# Mutational analysis of a minibinder against a Novosphingobium response regulator domain

The helical site on this Novosphingobium response regulatory domain-containing protein mixes nonpolar and acidic side chains. A binder must cover the former while accommodating charges that are costly to remove from water. All structures and binding changes below were computed, not measured.

Target: MGQSCCPNDGCRVLVLDDEPLILLDLEFAVEDAGCVPLTALELAEALAIAESEHIVAAILDVSLAHGQTCAPVAKALAERGVPYVLHTGDLDRMDEAVRKLGGVLVPKPTPAAVVVSRALEGVTLRQGA

Starting binder: GFSEAEVKEVIKVIKRIKEKKKAGGSKEAIEEAIEEFEEIIKEIKDPEIVELALRIFRRILRA

The predicted pose of the binder on its target:
Amino acid sequence: MGQSCCPNDGCRVLVLDDEPLILLDLEFAVEDAGCVPLTALELAEALAIAESEHIVAAILDVSLAHGQTCAPVAKALAERGVPYVLHTGDLDRMDEAVRKLGGVLVPKPTPAAVVVSRALEGVTLRQGA
Amino acid sequence: GFSEAEVKEVIKVIKRIKEKKKAGGSKEAIEEAIEEFEEIIKEIKDPEIVELALRIFRRILRA
């Protein structure tokens, strides 16, 4: 298993979570894996990143502020073939639209390094499987 | 329950420690920031915030 995430250009990983400390933990874990975190506290920020940036993977908090979910971001990523992890503390509250898009379910709490590892496994499988 | 002010202070100190380590700051300067972090943590009542803050803190010390 060679270098799987960051070849020459720095792999960008989108991280969406509306809890600032969780987002910080994941940001640092992405950096520790050798990748470049693109972080968002809100759905609109995450969607803008998913639509405008070249990213290789994403870690998406499912339930966000104002009754929103990550579903629009997950849909945009799926349309672009970008693997993502659904990072959720409440599996019963998952939007059916998000379930239909797939993605790897990772419950909260899970150590941030493990969450990032699960997201990056999707990159390896798509590229070299 | 937790306070936005408590979370902001934790984030501020954690980022300061990480920046001092990245910039090659003196060991004394880094230890002063660590002491500030420890003082802040003692005042936080929400155990979930404390646990998460400590987890992040340990991560940046290993890097």

The 63-residue binder used helices 1 and 3 to meet target Pro20, Leu21, Ile22, Leu24 and Phe28, along with neighboring carboxylates. Each mutant was compared with its parent, the best design at that point.

## 1. Arginine 55 to lysine

Versus the parent, arginine 55 to lysine was predicted to bind about equally well. Binder Arg55 only grazed target Asp25 and the lysine made no lasting contact, so little was apparently at stake. The parent was kept.

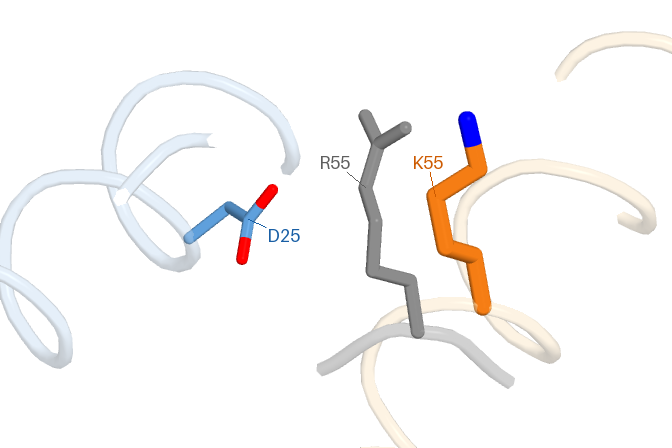
Arginine 55 to lysine near target Asp25, with the old side chain gray, the new one orange and target residues blue. Here and below, any dashes link polar atoms that lie close in one sampled model; the description keeps to bonds found in a majority of the models.

## 2. Leucine 52 to phenylalanine, isoleucine 56 to lysine

After leucine 52 to phenylalanine and isoleucine 56 to lysine, modelled binding moved downward. In helix 3, Leu52 had covered target Leu21 and Ile22, while Ile56 lay against Leu21, Leu24, Asp25 and Phe28. The discarded mutant could not be placed reliably; added bulk, buried charge or both may have been responsible.

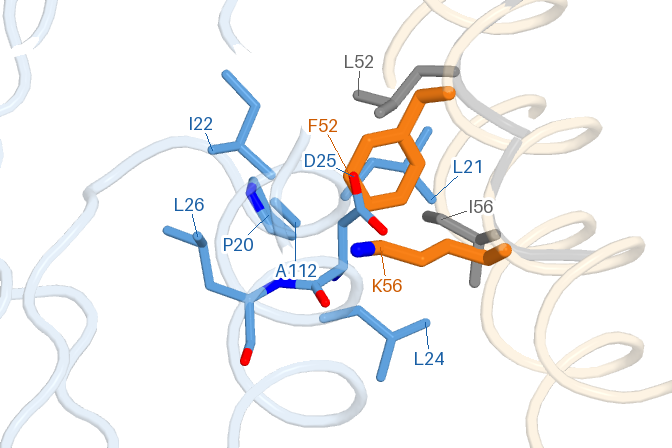
Leucine 52 to phenylalanine and isoleucine 56 to lysine, overlaid on the parent's pose near target Leu21, Ile22, Leu24 and Asp25.

## 3. Isoleucine 41 to leucine

With isoleucine 41 to leucine, the predicted complex stayed much as before. Neither isomer engaged the target from this helix 2 position, and the mutation was not retained.

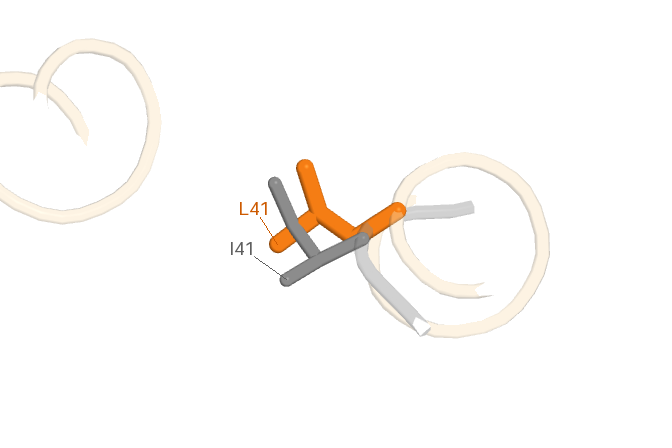
Isoleucine 41 to leucine, with no target residue close enough to draw.

## 4. Isoleucine 11 to leucine, arginine 59 to glutamate

Predicted binding with isoleucine 11 to leucine and arginine 59 to glutamate worsened sharply, leaving no dependable pose. Binder Ile11 had rested on target Pro20, Leu21 and Leu24, and Arg59 had formed salt bridges with Asp25 and Asp32. A glutamate would probably repel those aspartates, although the reshaped side chain at 11 may also have contributed. Both were dropped.

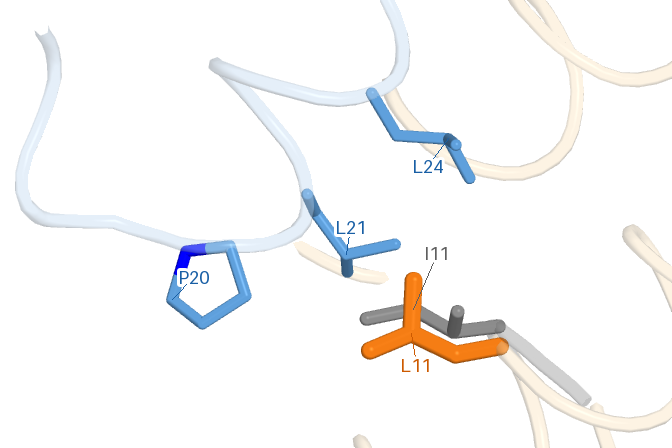
Isoleucine 11 to leucine, overlaid on the parent's pose beside target Pro20, Leu21 and Leu24.

## 5. Isoleucine 56 to arginine

In terms of predicted binding, isoleucine 56 to arginine was a large step backward and was rejected. No trustworthy pose emerged. Despite nearby target Asp25, the surface of Leu21, Leu24 and Phe28 seemed to need a compact hydrocarbon rather than a long, charged side chain.

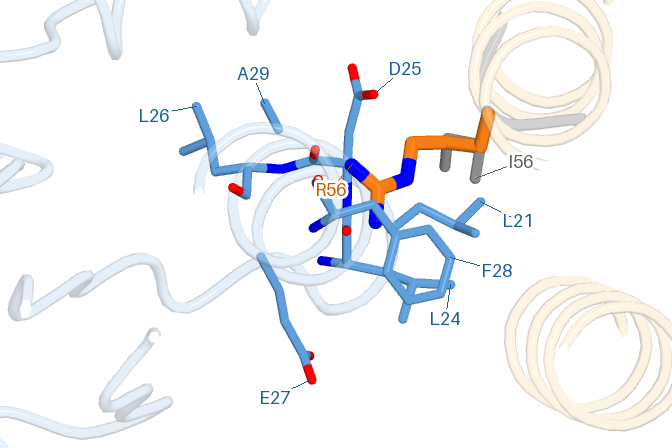
Arginine replacing isoleucine 56, overlaid on the parent's pose near target Leu21, Leu24, Asp25 and Phe28.

## 6. Lysine 15 to arginine

Upon mutation of lysine 15 to arginine, the complex was predicted to form more readily. The arginine, in helix 1, preserved the lysine's contact with target Leu24 and added a salt bridge to Glu27, plausibly through its longer reach and broad guanidinium group. This mutant became the parent.

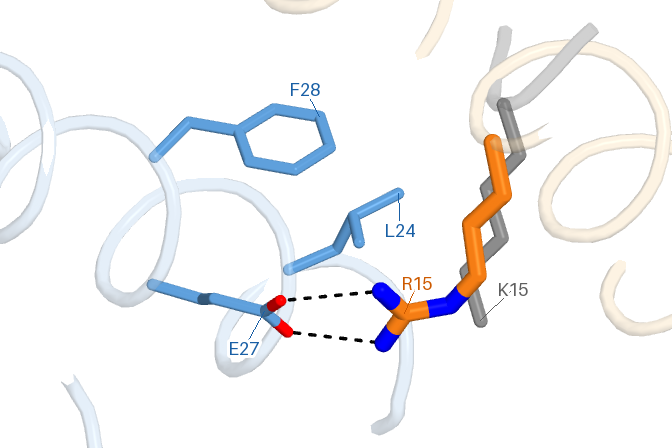
Lysine 15 to arginine beside target Leu24, Glu27 and Phe28.

## 7. Isoleucine 56 to arginine, arginine 59 to lysine

Versus the new parent, the mutant combining isoleucine 56 to arginine and arginine 59 to lysine was predicted to bind far worse. The binder shifted: Arg56 still touched target Phe28 but left Leu21, Leu24 and Asp25 to pair with Glu31 and Asp32, while Lys59 bridged only Asp32. The new ion pairs apparently could not repay the lost packing, and the mutant was discarded.

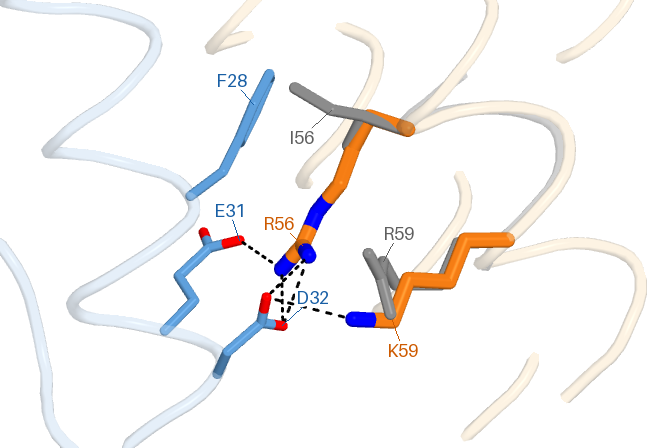
Isoleucine 56 to arginine and arginine 59 to lysine near target Phe28, Glu31 and Asp32, with the parent overlaid on the new pose.

## 8. Lysine 18 to isoleucine, arginine 59 to glutamine

Per the model, binding after lysine 18 to isoleucine and arginine 59 to glutamine fell steeply. Binder Lys18 had lain against target Phe28 and paired with Glu31, while Arg59 had bridged Asp25 and Asp32. Neutral replacements could form no salt bridges, which may explain the absence of a reliable pose. Neither was kept.

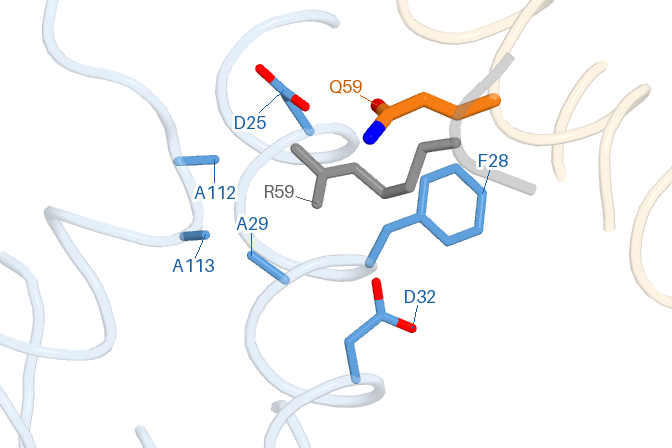
Arginine 59 to glutamine near target Asp25, Phe28, Ala29 and Asp32.

## 9. Leucine 52 to valine, alanine 63 to aspartate

Owing to leucine 52 to valine and alanine 63 to aspartate, the modelled complex weakened. The shorter valine still reached target Leu21 but lost Ile22 and Asp25. At the binder's C-terminus, Asp63 put a negative charge beside target Asp32, which alanine had merely brushed. Either effect could have been costly, and the parent stood.

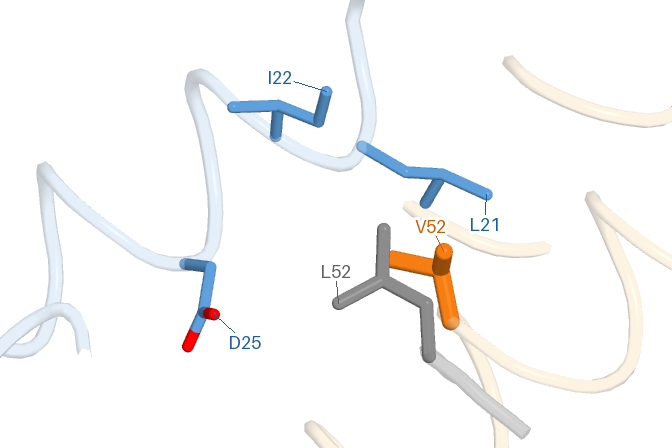
Leucine 52 to valine beside target Leu21, Ile22 and Asp25.

## 10. Valine 7 to leucine, isoleucine 11 to leucine

Computed binding with valine 7 to leucine and isoleucine 11 to leucine deteriorated greatly. The original helix 1 residues had jointly covered target Pro20 and Leu21, whereas the rejected mutant found no convincing placement. Both replacements were nonpolar, suggesting that shape mattered at one or both positions.

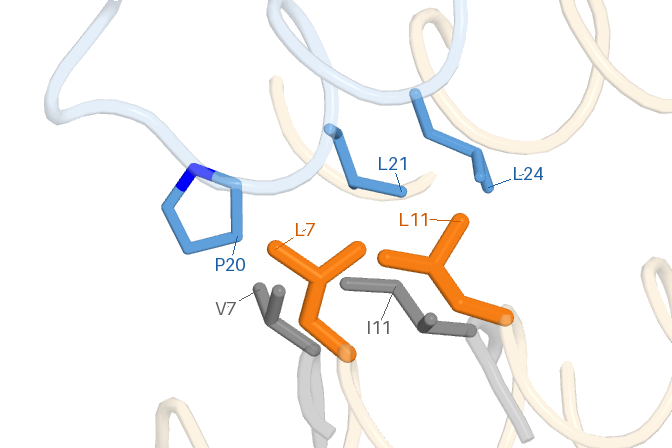
Leucines replacing valine 7 and isoleucine 11, overlaid on the parent's pose near target Pro20, Leu21 and Leu24.

## 11. Leucine 52 to phenylalanine, isoleucine 56 to phenylalanine

For predicted binding, leucine 52 to phenylalanine with isoleucine 56 to phenylalanine was a major setback and was not adopted. The pose became uncertain, perhaps because rigid rings could not fit where the aliphatic pair had met target Leu21 and its neighbors.

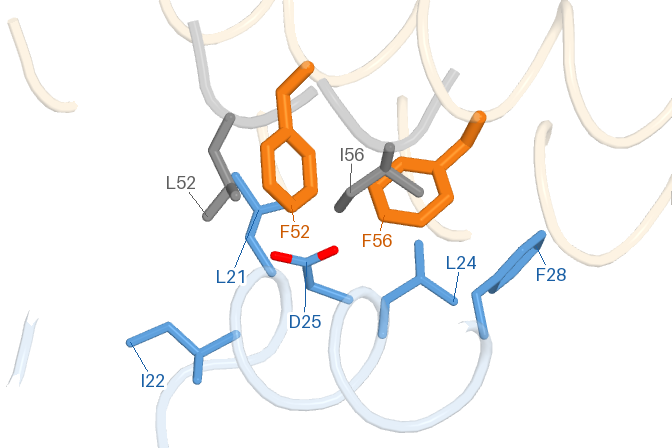
Phenylalanines replacing leucine 52 and isoleucine 56 near target Leu21, Ile22, Leu24, Asp25 and Phe28.

## 12. Phenylalanine 2 to tryptophan

Upon mutation of phenylalanine 2 to tryptophan, the complex was expected to form about as readily. Unlike phenylalanine, the larger ring at the start of helix 1 reached target Leu21 and Ile22, and binder Arg59 gained packing against Asp32. These additions brought no clear benefit, so the parent remained.

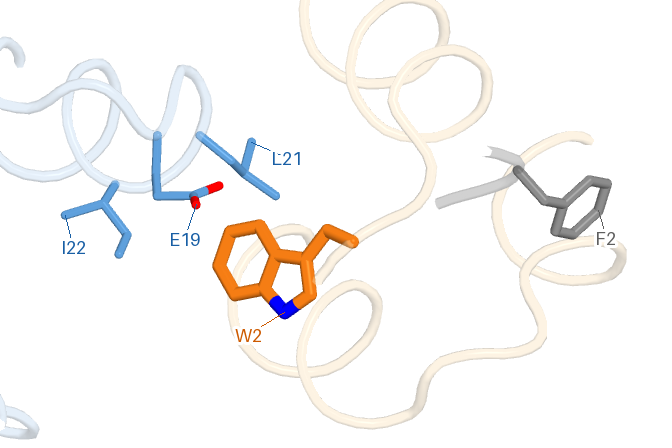
Phenylalanine 2 to tryptophan near target Glu19, Leu21 and Ile22, with the parent overlaid on the new pose.

## 13. Lysine 18 to arginine, alanine 63 to glutamine

Versus the parent, lysine 18 to arginine with alanine 63 to glutamine was predicted to bind far better. Binder Arg18 retained target Phe28 and Glu31 and added a salt bridge to Asp32, which also accepted a hydrogen bond from Gln63. Binder Arg59 gained a hydrogen bond to the Asp25 backbone. This richer polar network probably explained the gain, though neither mutation was tested alone. Both were carried forward.

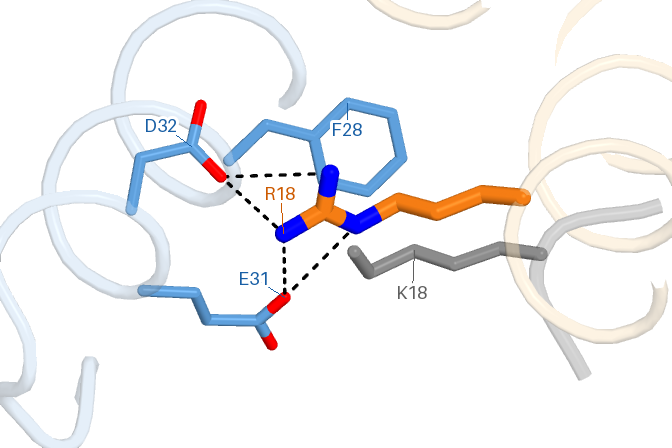
Lysine 18 to arginine beside target Phe28, Glu31 and Asp32.

## 14. Phenylalanine 2 to tryptophan

On this parent, phenylalanine 2 to tryptophan moved modelled binding downward and was discarded. Neither ring held a stable contact with the target, so the contacts did not explain the loss.

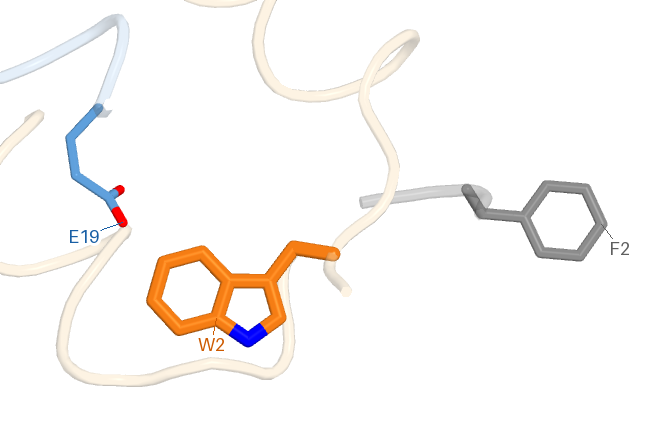
Phenylalanine 2 to tryptophan near target Glu19, with the parent overlaid on the new pose.

## 15. Phenylalanine 2 to tryptophan, valine 7 to threonine

With phenylalanine 2 to tryptophan and valine 7 to threonine, the predicted complex weakened. Binder Trp2 remained unengaged, and the more polar Thr7 kept target Pro20 but lost Leu21. Since tryptophan alone was also unfavorable, the threonine's share was unclear. Neither was retained.

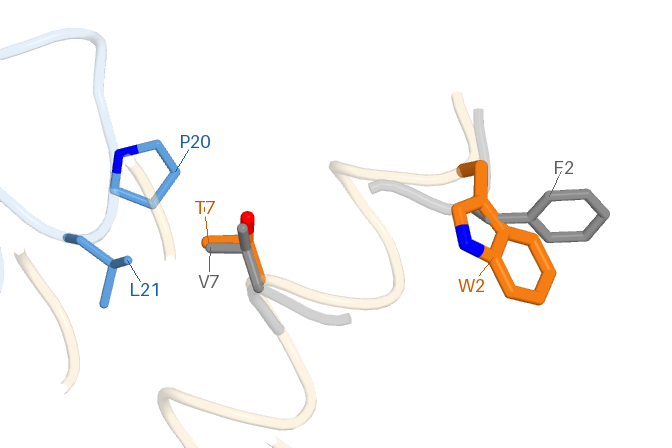
Phenylalanine 2 to tryptophan and valine 7 to threonine, with target Pro20 and Leu21.

## 16. Arginine 15 to isoleucine

Predicted binding with arginine 15 to isoleucine worsened greatly, so arginine stayed. Isoleucine touched target Leu24 and Phe28 but gave up the Glu27 salt bridge, and binder Val7 lost contact with Leu21. The added nonpolar contact apparently could not offset these losses.

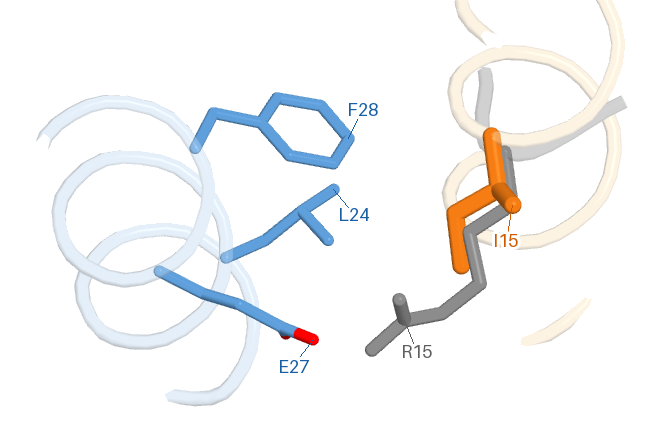
Arginine 15 to isoleucine beside target Leu24, Glu27 and Phe28.

## 17. Phenylalanine 2 to tryptophan, lysine 22 to arginine

In terms of computed binding, phenylalanine 2 to tryptophan with lysine 22 to arginine was a step backward. Binder Trp2 only skimmed target Glu19, and Arg22, like the lysine, hardly reached Glu31. The decline resembled that with tryptophan alone and had no evident cause in the contacts. The parent was kept.

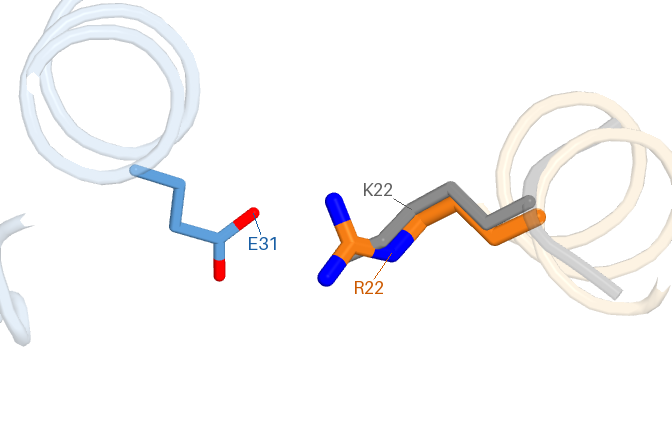
Lysine 22 to arginine near target Glu31.

## Final design and requirements of the site

The best design was mutant 13, carrying lysine 15 to arginine, lysine 18 to arginine and alanine 63 to glutamine. It had a confidently modelled interface and was predicted to bind far better than the starting binder.

Final binder: GFSEAEVKEVIKVIRRIREKKKAGGSKEAIEEAIEEFEEIIKEIKDPEIVELALRIFRRILRQ

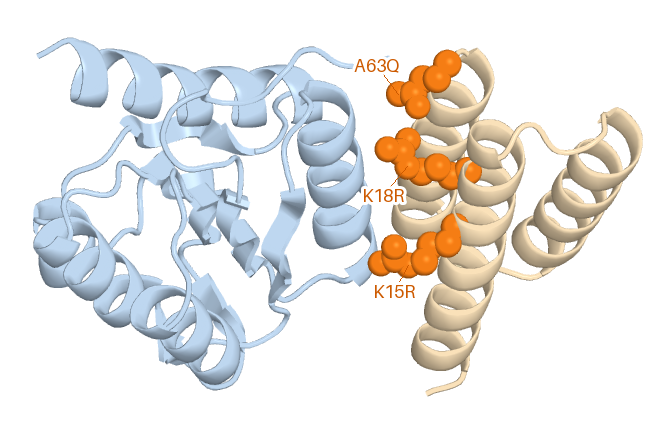
The final complex, with the target pale blue, the binder pale orange and side chains differing from the start shown as orange spheres.

The predictions favored an aliphatic center with hydrogen-bond donors around it. Binder Val7, Ile11, Leu52 and Ile56 covered the target surface around Pro20, Leu21, Ile22 and Leu24, while Ile14 and Ile60, neither of them varied, lay against Phe28. Among the polar positions, the preferred arrangement had binder Arg15 facing target Glu27, Arg18 facing Glu31 and Asp32, Arg59 facing Asp25 and Asp32, and Gln63 hydrogen bonding to Asp32.

The clearest changes to avoid were arginine at 56 and isoleucine at 15. Mutants that resized or reshaped the aliphatic center, removed positive charge at 18 and 59, or placed acids near the target's aspartates were also disfavored, although that evidence came from paired mutations. Substitutions at binder positions 2, 22, 41 and 55 offered no predicted gain.